The target is an OmpA family protein from Azospirillum.

Target sequence: MELLTVLFDGTATALPEPAQTRLDTIAERMNANPQLRLQIRSYASGTPETAREARQLSLARALAVRERLGTAGIASTRVDIRAMGMEAAGGAPDRLDVEFLNQ

Starting nanobody, numbered sequentially along the chain: QVKLQQSGGGLVQPGGSLRLSCAASESDLNVIQRGWYRQAPGNQRELVATISSGGIINYADSVKGRFTISRDNAKNTVYLQMNNLEPGDTAVYYCNLIERLSPTVKLHYWGQGTQVTVSS

The two are predicted to dock like this:
């Protein structure tokens, strides 16, 4: 069940301020309920020739989210990262989605 | 925090009708879309119907002509009228609200789910 979608321009990896504020709220819920786990699916546009770079960019985007959650007290073992690169079957090709796992 | 409260649903015979409702707890959101999704056992959640803030409506092919999405902005509620129900419509139905927080950030909200069972 999706909670947050963030769009990126070009090769950007920085989280916009509204996303940072929402992640702090998500972290508060997770601190109050230790069983909650998150999954981050991240994507980056590219070409077949740049597929590796796209996957690396998508990973950097997801790591920015995990880092923010970490400063808010969430252990990295509670955050599952799926760096999907160019595998956006639908939706914006430069984005990430945050959701709770198996609620 | 916004909560979506669903009502309606239940058991109905093939050919019957049901109306689902989904009320949002807050009205001062930049809502860009309301929608209905469903999930049958063993399947992924699938889109049923959406309505944009501008009134653009989309339906899944499997429900076109039988289901109607509508909204009442005064009650902050979205509805799904389901006519000519078939056993294949049996699922848990979830309402959805998408809020645009900024040009680059969207928040997703989901209702608790309502069981619809179509069986003779």
């Amino acid at each position: 069940m999706e909670l947050l979608t963030v769009l990126f321009d070009g090769t950007a990896t920085a989280l916009p301020e509204p996303a940072q504020t929402r992640l702090d709220t998500i972290a508060e819920r997770m601190n109050a309920n230790p069983q909650l786990r998150l999954q981050i699916r991240s994507y980056a546009s590219g070409t077949p020739e740049t597929a590796r770079e796209a996957r690396q960019l998508s990973l950097a985007r997801a790591l920015a989210v995990r880092e923010r959650l970490g400063t808010a007290g969430i252990a990295s073992t509670r955050v599952d990262i799926r760096a999907m690169g160019m595998e956006a079957a639908g939706g914006a090709p430069d984005r990430l989605d945050v959701e709770f796992l198996n609620q | 925090q916004v909560k979506l409260q669903q009502s309606g649903g239940g058991l109905v015979q093939p050919g019957g009708s049901l109306r689902l409702s989904c009320a949002a707890s807050e009205s001062d959101l930049n809502v860009i879309q309301r929608g209905w999704y469903r999930q049958a056992p063993g399947n992924q959640r699938e889109l049923v119907a959406t309505i944009s803030s501008g009134g653009i409506i989309n339906y899944a092919d499997s429900v076109k002509g039988r289901f109607t999405i509508s909204r009442d902005n005064a009650k902050n509620t979205v509805y799904l009228q389901m006519n000519n129900l078939e056993p294949g419509d049996t699922a848990v139905y979830y309402c959805n609200l998408i809020e645009r927080l900024s040009p680059t950030v969207k928040l997703h909200y989901w209702g608790q789910g309502t069981q619809v069972t179509v069986s003779s």

All structures and binding outcomes here are computational predictions, and none has been measured.

## Design 1: position 102

Mutating S to D at position 102, in the binder's CDR3 loop, is expected to reduce affinity sharply. The serine only grazes target P18, and the mutant cannot be placed on the target reliably, so contacts do not explain the loss. The starting nanobody remains the template, the best design so far and the basis for the next.

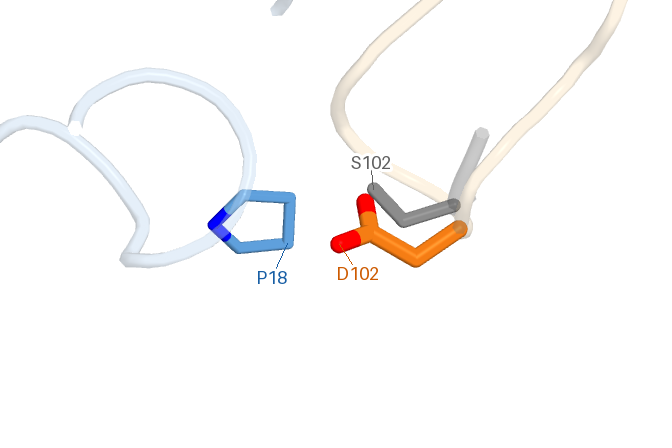
S to D at position 102 near target P18, with the old side chain gray, the new one orange and the target blue. Throughout, dashed lines are the polar contacts of just the one model drawn; only those that persist from model to model count as bonds in the text.

## Design 2: positions 103, 104 and 108

Together, P to K at position 103, T to A at position 104 and H to F at position 108 are expected to enhance affinity. Positions 103 and 104 keep their contacts with target L7. Phenylalanine, like histidine, lies against target E2, L3 and L4 and makes a backbone hydrogen bond with L3. It gives up a hydrogen bond to target T5 while its backbone gains one to target R22, and binder V105 loses target P18.

A less polar ring may suit the leucine-rich strand, but no mutation can be credited alone. This design becomes the template.

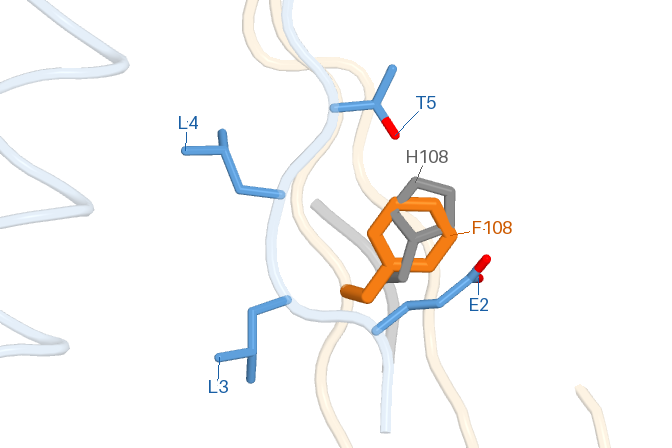
H to F at position 108, with target E2, L3, L4 and T5.

## Design 3: position 101

A change of L to D at position 101 is expected to reduce affinity greatly. Leucine rests against target P18, whereas the aspartate variant has no dependable bound structure. A short, charged side chain is probably a poor partner for the nonpolar proline ring. The template keeps leucine.

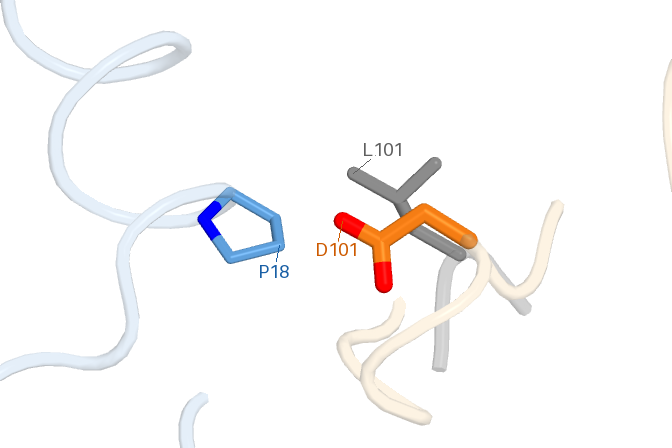
L to D at position 101, overlaid on the template's pose near target P18.

## Design 4: position 109

Affinity is expected to fall steeply with Y to T at position 109. Tyrosine leans on target R22, while threonine makes no lasting contact. Binder F108 also loses its backbone hydrogen bond to that arginine, although binder V105 gains target A19. The tyrosine ring, which is retained, may help hold the arginine in place.

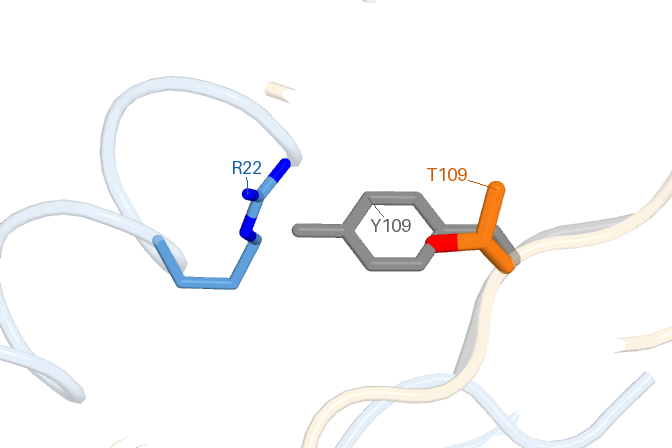
Y to T at position 109 beside target R22.

## Design 5: position 104

Mutating A to L at position 104 leaves predicted affinity about the same. Both residues touch target L7 and form a backbone hydrogen bond with it. Leucine also reaches target P16, and binder V105 picks up target A19, without evident benefit. The backbone seems to matter more here than side-chain size, and alanine stays.

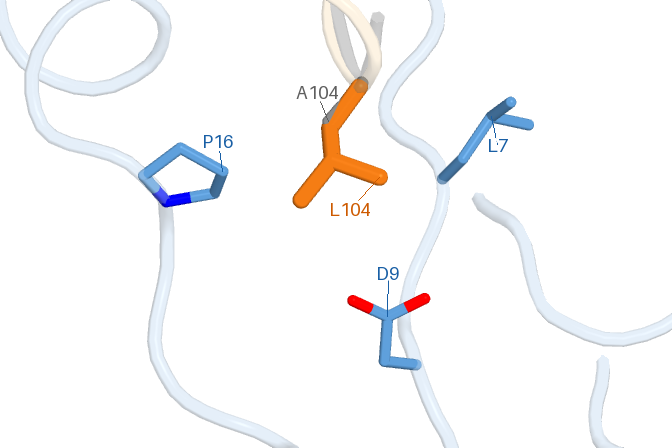
A to L at position 104, with target L7, D9 and P16.

## Design 6: position 103

The mutation K to F at position 103 is expected to reduce affinity markedly. Either residue only brushes target L7, so the effect may be indirect. Binder L101, K106 and F108 lose packing against target P18, T5 and E2, respectively, while binder V105 and L107 gain target A19 and L4. This pattern suggests an unfavorable shift of the loop, and the template is unchanged.

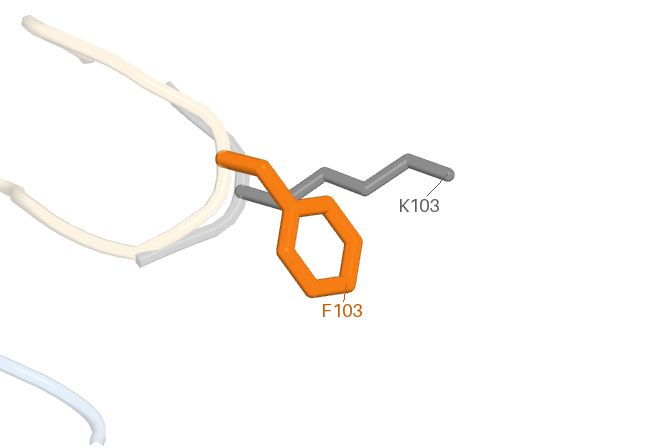
K to F at position 103, with no target residue near enough to draw.

## Design 7: position 106

Changing K to I at position 106 is expected to enhance affinity greatly. The backbone hydrogen bond with target T5 persists and packing against T5 is lost, so the contacts do not account for the gain. One possibility is that isoleucine, being beta-branched, favors the extended backbone needed to pair with the target strand. The mutation is carried forward.

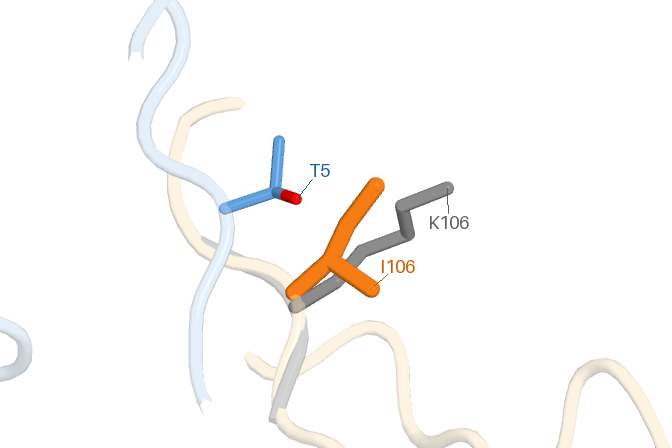
K to I at position 106 beside target T5.

## Design 8: positions 30, 106 and 108

Combining N to D at position 30, I to P at position 106 and F to E at position 108 is expected to reduce affinity severely. No reliable complex emerges. In the template, N30 of CDR1 has no stable contact, while I106 and F108 bond to the backbone of target T5 and L3.

Proline lacks the amide hydrogen used in strand pairing, and glutamate could repel target E2, but these effects cannot be separated. The design is discarded.

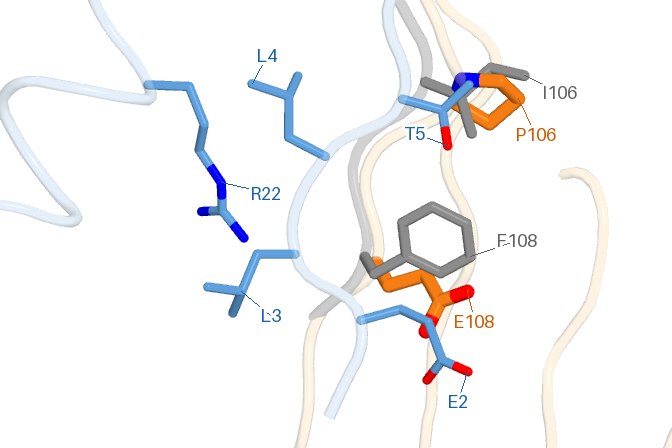
F to E at position 108 and I to P at position 106, overlaid on the template's pose with target E2, L3, L4, T5 and R22.

## Design 9: position 99

Little change in affinity is expected from E to R at position 99. Neither residue engages the target consistently, which may be why a charge reversal is tolerated. The template keeps glutamate.

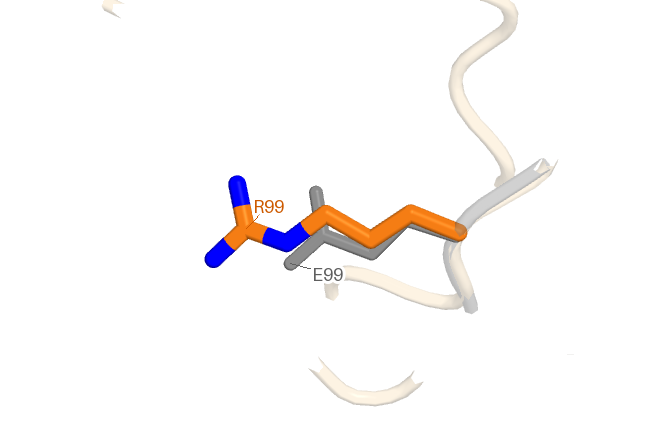
E to R at position 99, with no target residue close enough to show.

## Design 10: position 107

The mutation L to W at position 107 is expected to enhance affinity. Leucine contacts only target R22, whereas tryptophan spans L3 and L4 on the target's strand and R22 and I26 on its helix. Binder L101 gains target R22 and binder A104 gains packing against target L7, while binder F108 loses target L4 and its hydrogen bond to R22.

The broad indole ring probably buries nonpolar surface between strand and helix that leucine cannot cover. This is the new template.

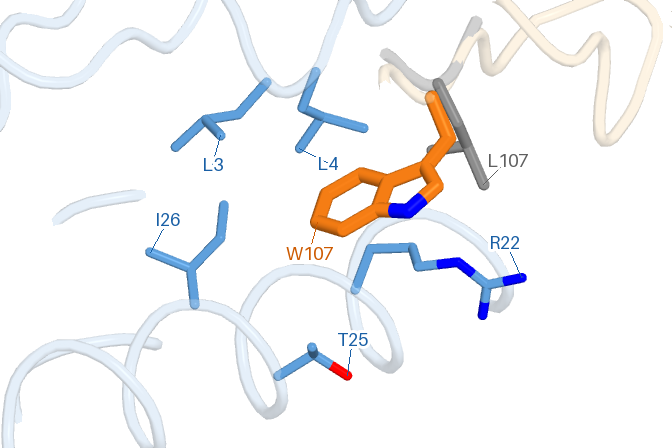
L to W at position 107, with target L3, L4, R22, T25 and I26.

## Design 11: position 107

With W to D at position 107, a large reduction in affinity is expected. Aspartate forms a salt bridge with target R22 but gives up L3, L4 and I26, and binder L101 also parts from the arginine. The charge pair apparently cannot replace broad hydrophobic contact, so tryptophan stays.

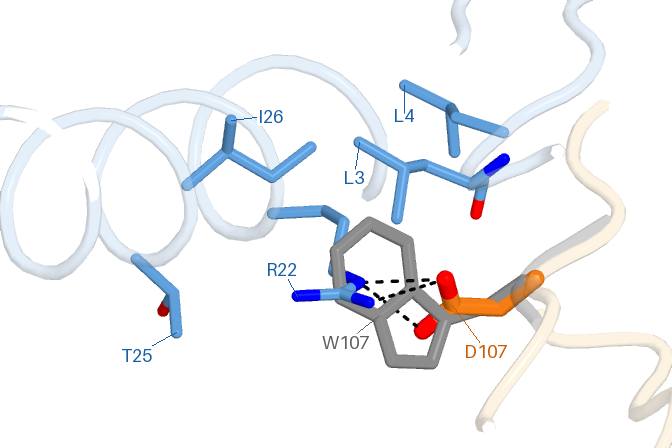
W to D at position 107, with target L3, L4, R22, T25 and I26.

## Design 12: positions 30, 106 and 107

The set N to E at position 30, I to S at position 106 and W to L at position 107 is expected to reduce affinity strongly. Position 30 still makes no lasting contact, and serine keeps the backbone bond with target T5. Leucine reaches only target R22, which binder L101 loses, although binder F108 recovers its earlier contacts. Removing both isoleucine and tryptophan, each favorable earlier, plausibly explains the drop, in unknown shares. The template stands.

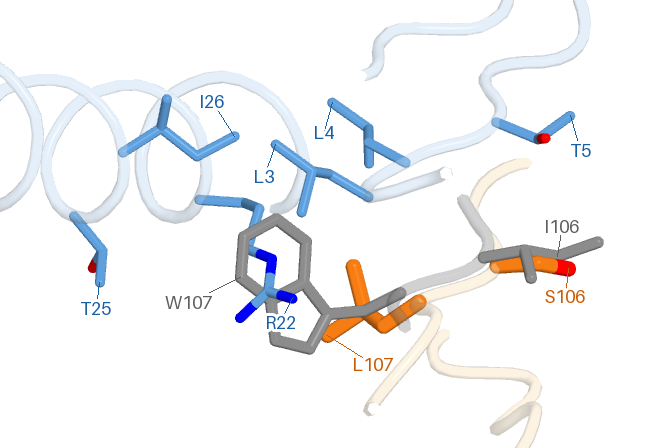
W to L at position 107 and I to S at position 106, with target L3, L4, T5, R22, T25 and I26.

## Design 13: position 102

On the current template, S to D at position 102 is expected to leave affinity essentially unchanged. Both residues merely skim target P18. The same mutation is very costly in design 1, so the intervening mutations may anchor the loop well enough to tolerate it. A mutation's effect can depend on its background. Serine is retained.

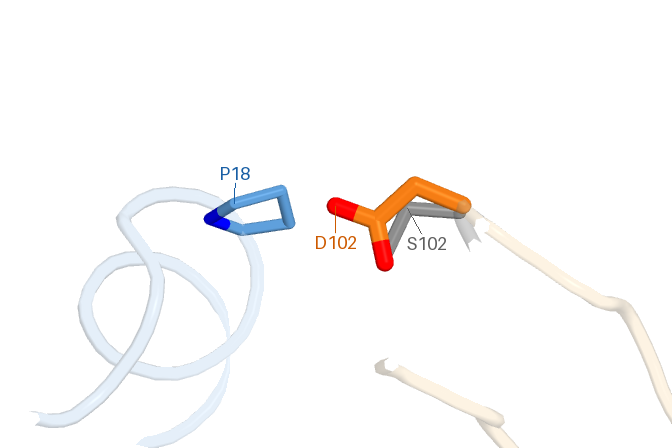
S to D at position 102 near target P18.

## Design 14: position 105

Mutating V to M at position 105 is expected to reduce affinity. Both side chains sit against target P16, P18 and A19, where a loop enters the helix, but binder L101 now loses target P18. The longer methionine may crowd a site that compact valine fits, and it is not adopted.

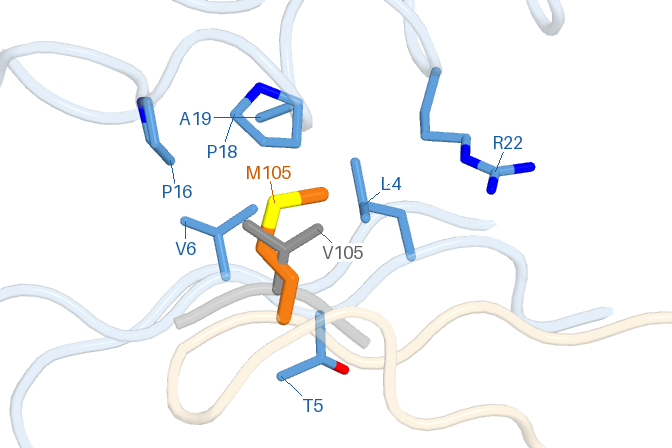
V to M at position 105, with target residues including P16, P18 and A19.

## Design 15: positions 104, 108 and 109

Predicted affinity holds roughly steady with A to M at position 104, F to Y at position 108 and Y to H at position 109. Methionine adds target D9 and the new tyrosine adds target L4, with backbone bonds intact. Histidine loses a contact with target R22 that is only marginal in this template, unlike in design 4. The mutations may be individually neutral or may offset each other, and none is kept.

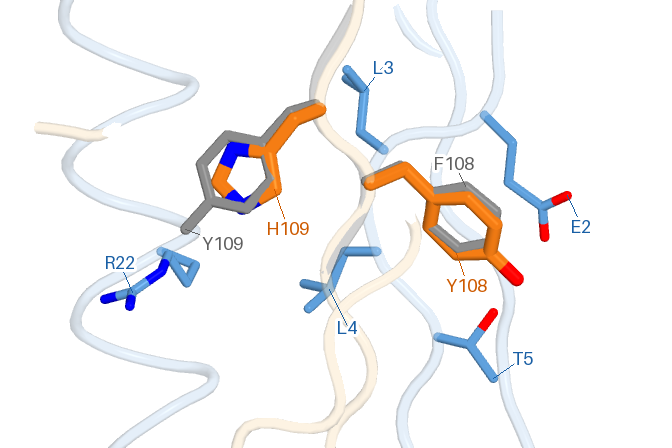
F to Y at position 108 and Y to H at position 109, with target E2, L3, L4, T5 and R22.

## Design 16: positions 99, 101 and 108

Jointly, E to D at position 99, L to E at position 101 and F to K at position 108 are expected to reduce affinity. Binder E101 and K108 form salt bridges with target R22 and E2, respectively, and binder Y109 gains a hydrogen bond to the arginine. However, position 101 loses target P18, and position 99 its faint contact with target R22. Binder A104 shifts its packing from target L7 to P16, which binder V105 loses.

The new polar contacts seem not to repay the disturbed packing, though no single mutation can be blamed. The template is unchanged.

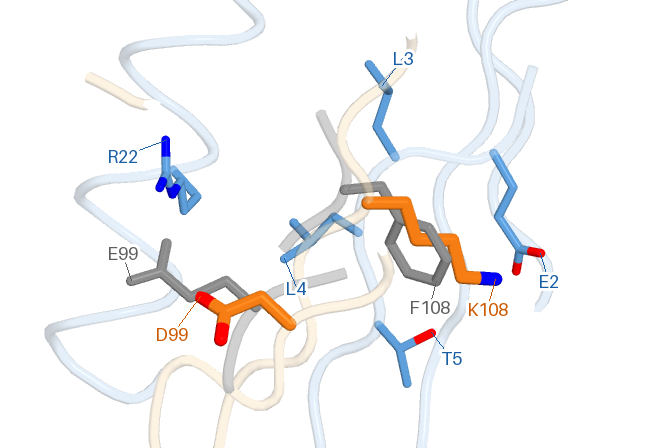
F to K at position 108 and E to D at position 99, with target E2, L3, L4, T5 and R22.

## What the target favors

Design 10 is the best overall, with predicted affinity far above the starting nanobody's and a confidently modelled interface. Its new residues are K103, A104, I106, W107 and F108.

Final sequence: QVKLQQSGGGLVQPGGSLRLSCAASESDLNVIQRGWYRQAPGNQRELVATISSGGIINYADSVKGRFTISRDNAKNTVYLQMNNLEPGDTAVYYCNLIERLSKAVIWFYWGQGTQVTVSS

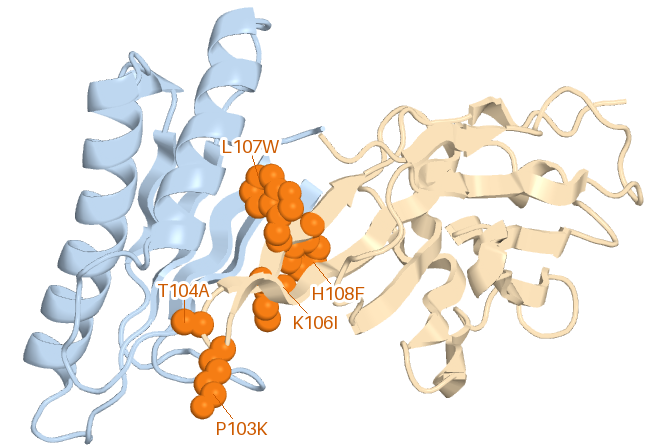
The final complex, with the target pale blue, the binder pale orange and side chains that differ from the start as orange spheres.

The predictions favor a CDR3 that pairs with the target's N-terminal strand, through backbone hydrogen bonds from binder positions 104, 106 and 108 to target L7, T5 and L3. Position 104 accepts small or larger nonpolar residues, 106 does best with isoleucine among those tried, and 108 appears to suit an aromatic ring. In the binder's framework, R45 and W110 lie against target M1 and bond to the backbone of target Q103 and E2, respectively.

Toward the target's helix, the favored side chains are hydrophobic: leucine at 101, compact valine at 105 and tryptophan at 107, bridging helix and strand. The predictions argue against phenylalanine at 103, threonine at 109 and probably proline at 106. They also disfavor replacing the hydrophobic contacts with charged residues, even where a salt bridge forms.